The target is a DUF222 domain-containing protein from Streptomycetaceae: MNSADRLSRVDALLGIAVDGAAAAIPGGPGDVSAPHNRAAAFLLRRALEDRLDSILGARHPVLLRCAARTRIAWLAQHVGTASAGRYATTWHCLSLACHYHRSVLPPTRAELRGWRDDVAAVLRELPTP

The starting binder is a nanobody: QVQLQESGGGLVQPGGSLRLSCAASGRTFDVVAMGWFRQAPGKGREFVASIQTFLDIPDYTDSVKGRFTISRDNAKNTMYLQMNNLKPEDTATYYCARRDYPPGGLSSRSYDHWGQGTQVTVSS

Predicted starting complex, target first:
């Protein structure tokens, strides 16, 4: 599954969440938006990771075994600090959103739409493999 | 709630150096980015530098590249701006700003918290 396919699945999840969320209060009875919103956050992070994995598979496959920090550091050397900074910031926000924590609310639809747009912008800046 | 406080501003001769600090107090959040902005009299606020907290990736406006260095103390979420080879055009009120998770504002690209500013004056 490529990054464009993951964005399409996110758009479908947010559309489903919008339709259901118009009838439900976030966190209340019948609210199904929290599972969809976490799934959307996961897919958005995967969209970033899949693109970087594809670039690395073509250009530096040894780094596919490395942690995100090392892979993003390599990206900064090859696309410049502005684009790598946007990748890192967006990935970092999505990673925080993916963690289950009882004291932290799930991401809102507005946050997910913002991050979805950020992911799309980052993917347009990155080289294609 | 979060309060940001700048320090380290002052009067300096051209060619001189200053080190600005930005300390935070209040509720602890996951910090995503920190930045410095400046505003000269009669002008709009302009971006100076930023740092991303995941890898400490810095970014700078062109006019300060090579002269200013942004840095962060990982343990304290304290940000610094080392300003070298200062020029009269660097004269401004300098503001620190911070972007947190979860975001405090509706805009996903805005800084959530701002300091009150510290004056930097470069004059012979």
């Amino acid at each position: 599954m490529n990054s464009a396919d993951r964005l399409s699945r996110v758009d479908a999840l947010l559309g489903i969440a919008v339709d259901g969320a118009a009838a439900a209060i976030p966190g209340g009875p019948g609210d199904v938006s929290a599972p969809h919103n976490r799934a959307a956050a996961f897919l958005l992070r995967r969209a970033l990771e899949d693109r970087l994995d594809s670039i690395l598979g073509a250009r530096h496959p040894v780094l596919l075994r490395c942690a995100a920090r090392t892979r993003i550091a390599w990206l900064a050397q090859h696309v410049g600090t502005a684009s790598a900074g946007r990748y890192a910031t967006t990935w970092h926000c999505l990673s925080l959103a993916c963690h289950y924590h009882r004291s932290v609310l799930p991401p809102t639809r507005a946050e997910l739409r913002g991050w979805r747009d950020d992911v799309a912008a980052v993917l347009r800046e990155l080289p294609t493999p | 709630q979060v309060q940001l406080q700048e320090s380290g501003g002052g009067l300096v001769q051209p060619g001189g150096s200053l080190r600005l600090s930005c300390a935070a107090s209040g509720r602890t959040f996951d910090v995503v980015a920190m930045g410095w902005f400046r505003q000269a009299p009669g002008k709009g606020r302009e971006f100076v530098a930023s740092i991303q907290t995941f890898l400490d990736i810095p970014d700078y406006t062109d006019s300060v590249k090579g002269r200013f260095t942004i840095s962060r103390d990982n343990a304290k979420n304290t940000m610094y701006l080392q300003m070298n080879n200062l020029k009269p055009e660097d004269t401004a009120t300098y503001y620190c700003a911070r972007r947190d998770y979860p975001p405090g504002g509706l805009s996903s690209r805005s800084y959530d918290h701002w300091g009150q500013g510290t004056q930097v004056t470069v004059s012979s």

Numbering runs sequentially along each chain, with no antibody scheme applied. Every structure here is predicted, and every binding outcome is computed from those structures rather than measured.

The site is helical. From the binder's CDR1, Asp30 rests against target Leu96, and Val32 against Thr89 and Cys93. In CDR2, Phe54 and Leu55 meet the target around Arg69 and Ile72, while Ile57 covers Thr81, Ala84 and Gly85. In CDR3, Tyr101 lies against target Leu96, Ala97 and Trp115, Pro103 touches Glu111, and Arg109 forms a salt bridge with Asp118. All substitutions are in the binder, and each mutant is compared with its parent, the best design up to that point.

## Mutant 1: Val32Arg and Phe54Leu

Val32 contacts target Thr89 and Cys93. Phe54 sits among target Arg69, Ile72, Trp91 and His92, with a backbone hydrogen bond to Arg69.

This mutant is predicted to be a far worse binder than the parent. It has no reliable pose, so its contacts cannot be read. A long, charged arginine may fit poorly in valine's place, and leucine offers less surface than phenylalanine, but the effects cannot be separated. Both are dropped.

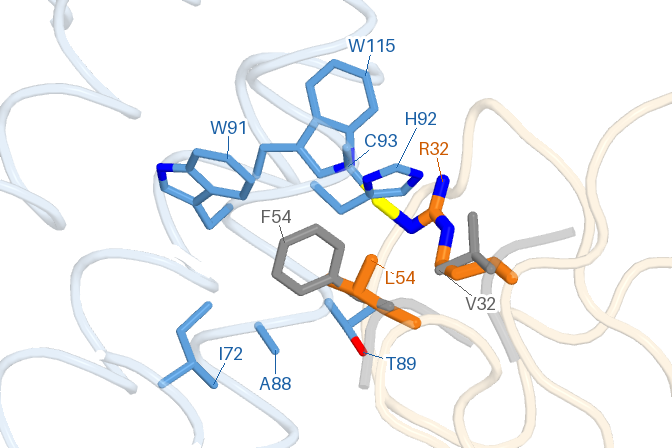
Phe54Leu and Val32Arg near target Ile72, Thr89, Trp91, His92 and Cys93, with old side chains gray, new ones orange and target residues blue. These views use one predicted model apiece and draw its polar contacts as dashes; the discussion ignores those that don't recur across predictions.

## Mutant 2: Leu55Ala

Leu55, in CDR2, leans on target Arg69, Ile72 and Ala73.

With this substitution, the binder is expected to bind more strongly. Ala55 touches only Ile72, but binder Gln52 gains contact with target Thr89 and a hydrogen bond to His92, and Phe54 reaches Ala68. The Asp30 contact with target Leu96 and the Arg109 salt bridge are lost. A smaller side chain may let the loop settle more favorably against the helices. Leu55Ala is carried forward.

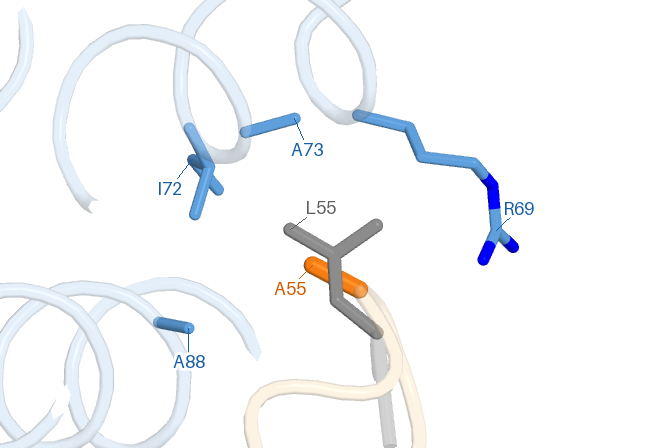
Leu55Ala beside target Arg69, Ile72, Ala73 and Ala88.

## Mutant 3: Phe54Tyr and Ile57Thr

Phe54 now contacts target Ala68, Arg69, Ile72, Trp91 and His92. Ile57 lies over target Ile72, Thr81 and Gly85.

Carrying these substitutions, the binder is predicted to attach far less firmly, and it cannot be placed with confidence. Each puts a hydroxyl on a previously nonpolar side chain, and burying one without a hydrogen-bond partner is costly. Either could be responsible, and neither is kept.

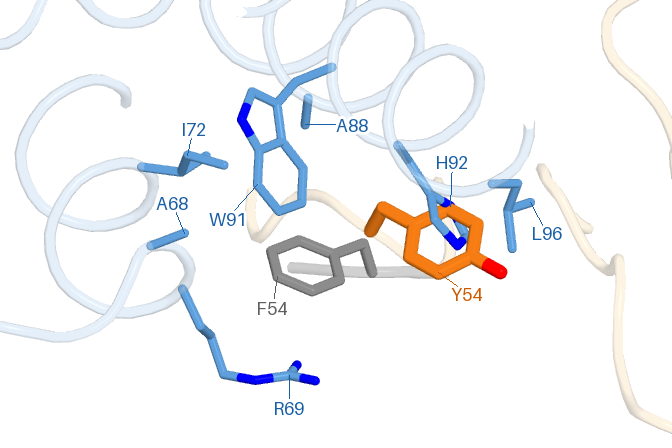
Phe54Tyr, laid onto the parent's pose, among target Ala68, Arg69, Ile72, Trp91 and His92.

## Mutant 4: Phe54Glu

The substitution replaces the ring that spans target Ala68, Arg69, Ile72, Trp91 and His92 with an acidic side chain.

Taken on its own, Phe54Glu appears to strongly disfavor binding in the model. Glu54 keeps the backbone hydrogen bond to Arg69 and still meets Trp91 and His92, but no longer packs against Ala68, Arg69 or Ile72. Binder Leu106 also loses target Thr90 and Asp118, and a few gains elsewhere, including the restored Arg109 salt bridge, do not compensate. Despite the nearby arginine, this pocket seems to need nonpolar surface. The parent stays.

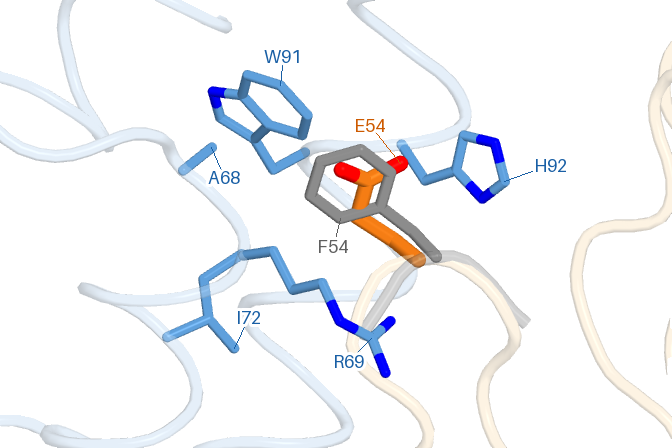
Phe54Glu with target Ala68, Arg69, Ile72, Trp91 and His92.

## Mutant 5: Val32Glu and Gln52Leu

Val32 touches target Cys93. Gln52 lies against target Ala88 and Thr89 and hydrogen-bonds to His92.

Per the model, the pair probably lowers affinity sharply, and no dependable pose emerges. Leucine cannot make glutamine's side-chain hydrogen bond, and glutamate brings a charge to a small nonpolar contact. Both charged replacements of Val32 have fared badly, though each had a companion substitution. The pair is discarded.

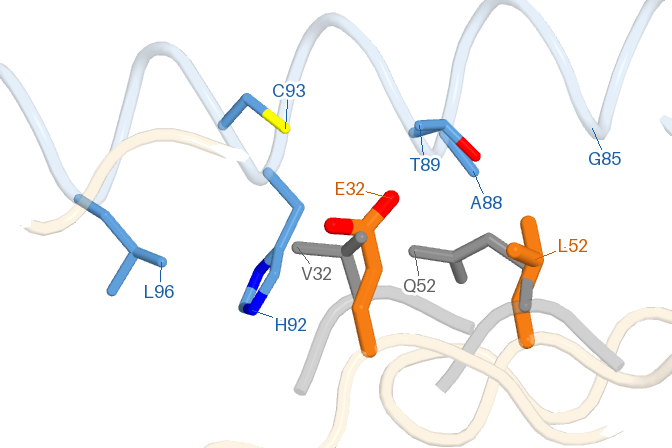
Gln52Leu and Val32Glu near target Ala88, Thr89, His92 and Cys93.

## Mutant 6: Tyr101Ile and Leu106Lys

Both positions are in CDR3. Tyr101 covers target Cys93, Leu96, Ala97 and Trp115. Leu106 contacts target Thr89, Thr90, Cys93, Trp115 and Asp118, with a backbone hydrogen bond to Asp118.

The mutant is modelled as a much worse binder than the parent. Ile101 retains only Leu96, and Lys106 makes no lasting contact, even with acidic Asp118. Losing two broad packing surfaces probably explains the decline, in unknown shares. Neither substitution is retained.

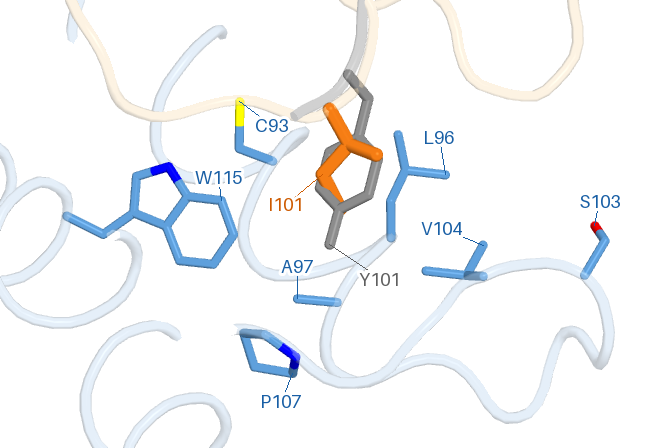
Tyr101Ile with target Cys93, Leu96, Ala97 and Trp115.

## Mutant 7: Gln52Pro and Ser107Gly

Gln52 contacts target Ala88 and Thr89 and hydrogen-bonds to His92, while Ser107 only grazes target Asp118.

Edited this way, the binder is expected to bind far less strongly, and its position on the target is uncertain. Proline removes a polar side chain and restricts the CDR2 backbone, whereas glycine may loosen CDR3. The parent is unchanged.

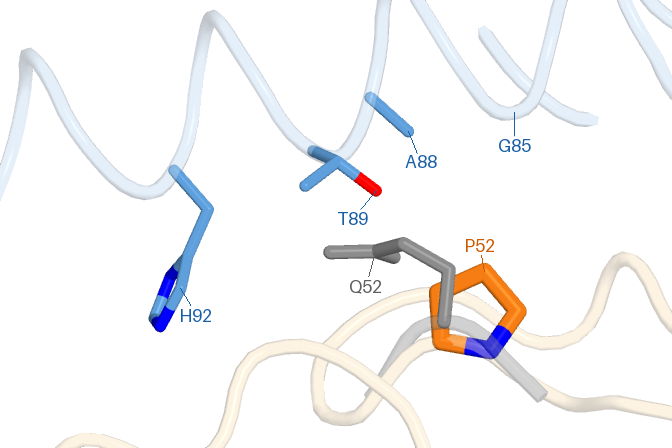
Gln52Pro beside target Gly85, Ala88, Thr89 and His92.

## Mutant 8: Phe54Leu and Ser107Gly

Two earlier substitutions are now paired. Phe54 fills the space between target Ala68, Arg69, Ile72, Trp91 and His92, and Ser107 brushes Asp118.

Carrying both, the binder is predicted to attach less firmly. Leu54 keeps the backbone hydrogen bond and the contacts with Trp91 and His92, but loses the packing against Ala68, Arg69 and Ile72. Gly107 has no stable contact, and binder Leu106 loses target Thr90. Poorer filling of the pocket or a looser CDR3 could be the cause. Both are dropped. This decline is milder than in mutant 7, which shares Ser107Gly, casting suspicion on Gln52Pro there.

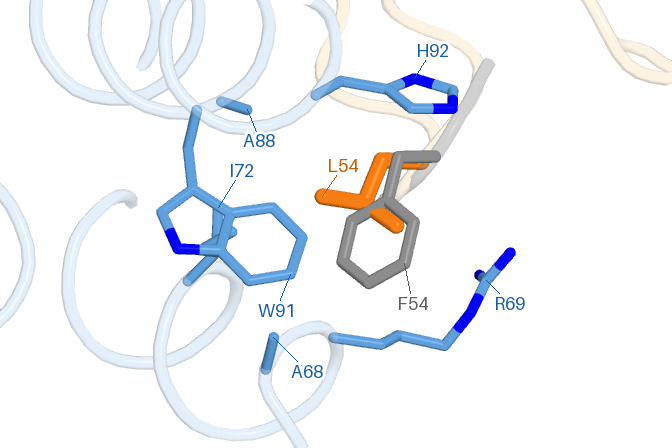
Phe54Leu among target Ala68, Arg69, Ile72, Trp91 and His92.

## Mutant 9: Gln52Ser and Leu106Phe

Gln52 meets target Ala88, Thr89 and His92. Leu106 lies across target Thr89, Thr90, Cys93, Trp115 and Asp118.

Taken together, these substitutions appear to favor binding in the model. Ser52 only skims Gly85, Ala88 and Thr89, so the glutamine's hydrogen bond to His92 is evidently dispensable. Phe106 occupies a different patch, formed by Arg86, Asp118 and Val122. Binder Ile57 gains target Ala76 and Ala84, and Asp59 gains Ala82. A small residue at 52 may let CDR2 sit closer, while the ring at 106 suits valine and the aliphatic stem of arginine. Both are carried forward, with neither singled out.

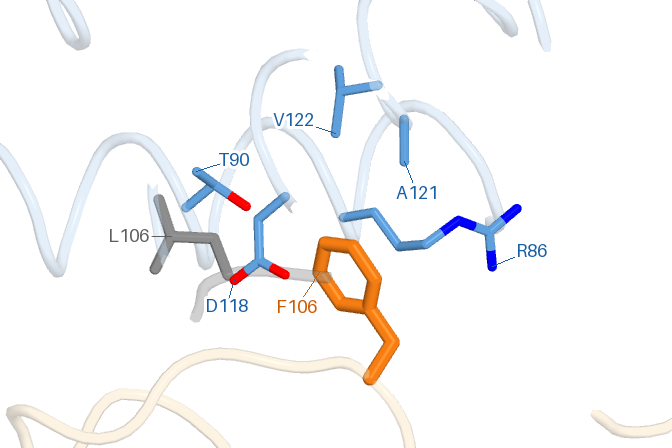
Leu106Phe, with the parent laid onto the mutant's pose, near target Arg86, Thr90, Asp118, Ala121 and Val122.

## Mutant 10: Pro58Thr and Arg99Leu

Pro58 makes a backbone hydrogen bond to target Thr81, and Arg99 rests against target Thr89.

Per the model, this pair probably lowers affinity a great deal. Thr58 preserves the hydrogen bond, but Leu99 hardly reaches Thr89. Binder Tyr101 loses target Cys93, and Pro102 loses both Glu111 and a backbone hydrogen bond to Trp115. Arg99 may help position CDR3, though losing proline's rigidity could also matter. Neither is kept.

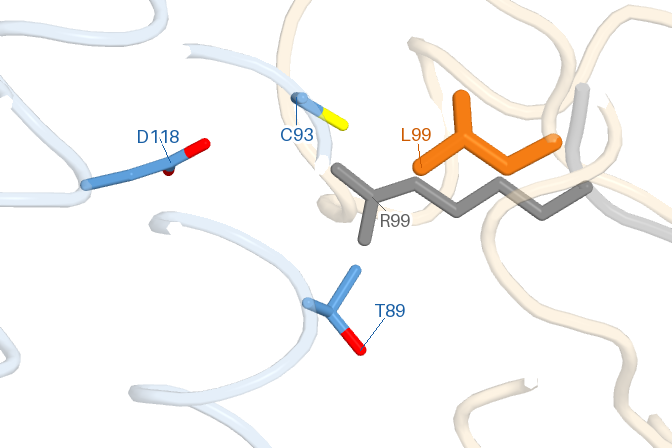
Arg99Leu with target Thr89, Cys93 and Asp118.

## Mutant 11: Pro103Arg and Gly104Ser

In CDR3, Pro103 lightly touches target Trp115, and Gly104 grazes Trp115 and Asp118.

This mutant is predicted to be a better binder than the parent. Arg103 makes only faint contact with Cys93 and Trp115, while Ser104 settles against Gly114. These small changes do not clearly explain the gain, which may come from loop shape. Both substitutions join the parent.

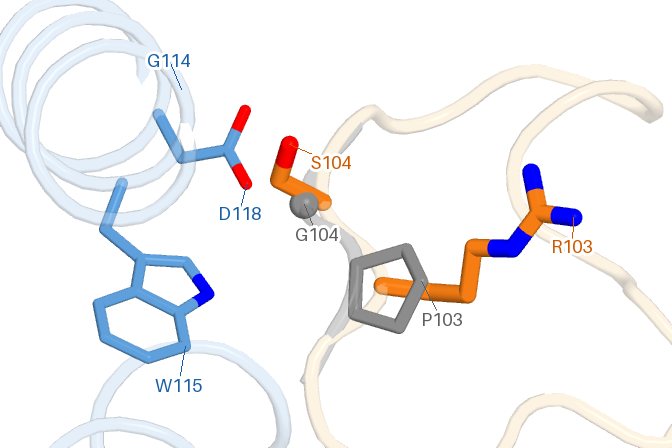
Gly104Ser and Pro103Arg near target Gly114, Trp115 and Asp118.

## Mutant 12: Phe29Gln and Phe54Ile

Phe29, in CDR1, just reaches target Arg102. Phe54 contacts target Ala68, Arg69, Ile72, Trp91 and His92.

With these substitutions, the binder is expected to bind about as strongly as before. Gln29 has no persistent contact, and Ile54 sits against Ala88, Trp91 and His92. Binder Thr53 and Arg99 gain hydrogen bonds to target His92 and Thr89, respectively, and Val32 trades His92 for Thr89, while Asp59 stops packing against Thr81. The new bonds may offset the lost ring, so position 54 need not be aromatic in this setting. The parent is retained.

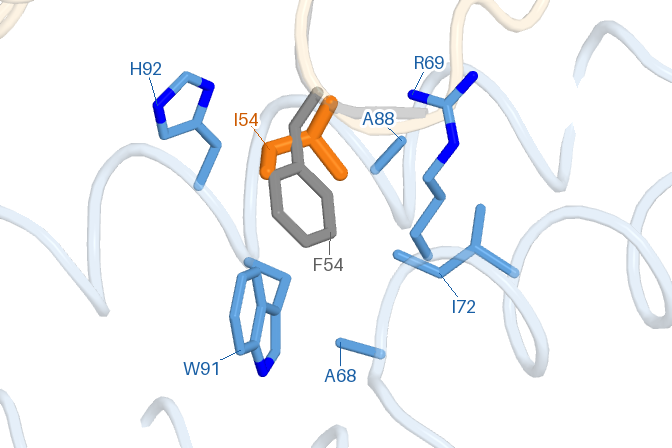
Phe54Ile among target Ala68, Arg69, Ile72, Ala88, Trp91 and His92.

## Mutant 13: Val31Asn and Gly105Tyr

Val31 brushes target His92, and Gly105 forms a backbone hydrogen bond with target Asp118.

Carrying this pair, the binder is predicted to attach much less firmly, with no trustworthy pose. A tyrosine may not fit where the loop backbone approaches the helix so closely, although Val31Asn could contribute. Both are discarded.

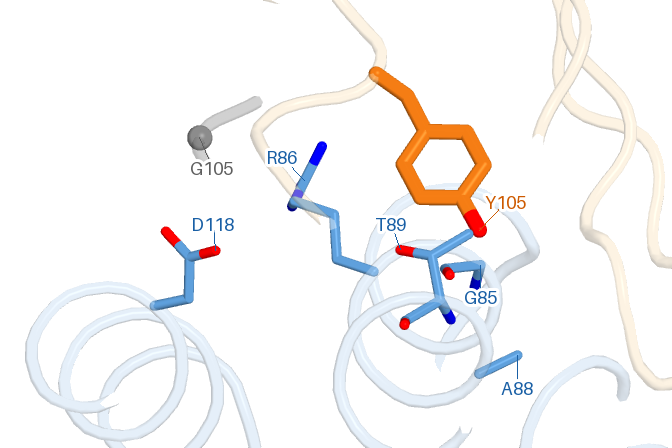
Gly105Tyr, laid onto the parent's pose, near target Gly85, Arg86, Ala88, Thr89 and Asp118.

## Mutant 14: Asp59Ser and Phe106Ile

Asp59 lies against target Thr81 and Ala82, hydrogen-bonding to Thr81 and to the Ala82 backbone. Phe106 contacts target Arg86, Asp118 and Val122.

Together, the substitutions appear to disfavor binding in the model. Ser59 loses both hydrogen bonds, and Ile106 leaves the ring's patch, only grazing Glu111. CDR3 gains contacts through Ser107 and Arg109, but loses its backbone hydrogen bonds to target Trp115 and Asp118 and the contact between Ser104 and target Gly114. The ring may help hold this loop in place. The parent stands.

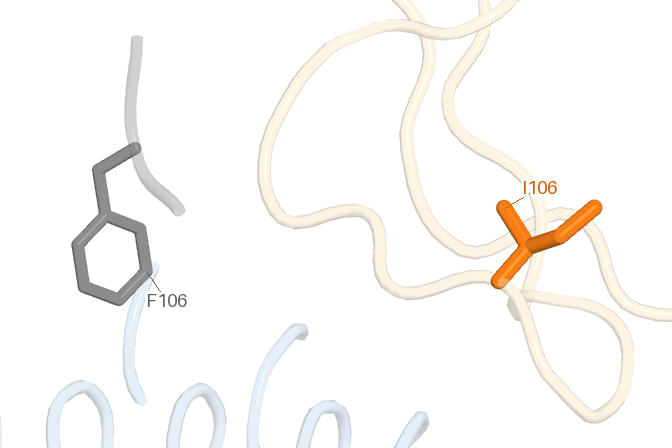
Phe106Ile, with the parent laid onto the mutant's pose and no target residues drawn.

## Mutant 15: Ala55Val and Asp59Ser

Ala55 touches target Ile72, and Asp59 hydrogen-bonds to target Thr81 and Ala82.

Per the model, the pair probably leaves affinity about the same. Val55 reaches Arg69, Ile72 and Ala73, while binder Ile57 loses Ile72 and Ser59 again makes only glancing contact. Since Asp59Ser is tolerated here, Phe106Ile is the likelier cause of the decline in mutant 14, unless valine is masking a cost. Neither substitution is carried forward.

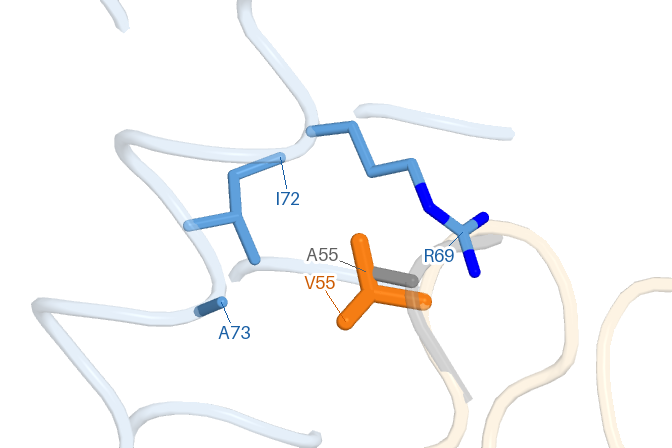
Ala55Val beside target Arg69, Ile72 and Ala73.

## The final design

The best design is mutant 11: QVQLQESGGGLVQPGGSLRLSCAASGRTFDVVAMGWFRQAPGKGREFVASISTFADIPDYTDSVKGRFTISRDNAKNTMYLQMNNLKPEDTATYYCARRDYPRSGFSSRSYDHWGQGTQVTVSS

It carries Gln52Ser, Leu55Ala, Pro103Arg, Gly104Ser and Leu106Phe. It is predicted to bind far better than the starting nanobody, with a confidently modelled interface.

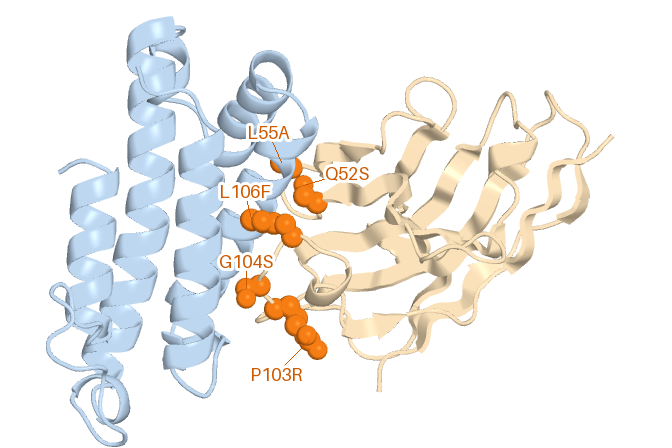
The final complex, with the target pale blue, the binder pale orange and the side chains that differ from the start as orange spheres.

## What this target wants

In CDR2, the predictions favor a sizeable nonpolar residue at binder position 54, against target Trp91 and His92. Phenylalanine also reaches Ala68, Arg69 and Ile72, and isoleucine is tolerated in one pairing. Small neighbors fare well: alanine at 55, where valine also seems acceptable, and serine at 52. Ile57 covers the target surface from Ile72 to Gly85, while the hydrogen bonds of Asp59 appear less critical.

In CDR3, they favor aromatic side chains at 101, over target Cys93, Leu96, Ala97 and Trp115, and at 106, against Arg86, Asp118 and Val122. Between them, Pro102 and Gly105 make backbone hydrogen bonds to target Trp115 and Asp118, and Arg103 and Ser104 are favored as a pair. Binder Arg99 and Asp30 form salt bridges with target Asp118 and Arg102, respectively.

The clearest thing to avoid is an acidic residue at 54. On the weaker evidence of paired substitutions, the predictions also discourage charge at 32 or 106, tyrosine at 54 or 105, leucine or proline at 52, leucine at 99, and isoleucine in place of either CDR3 ring.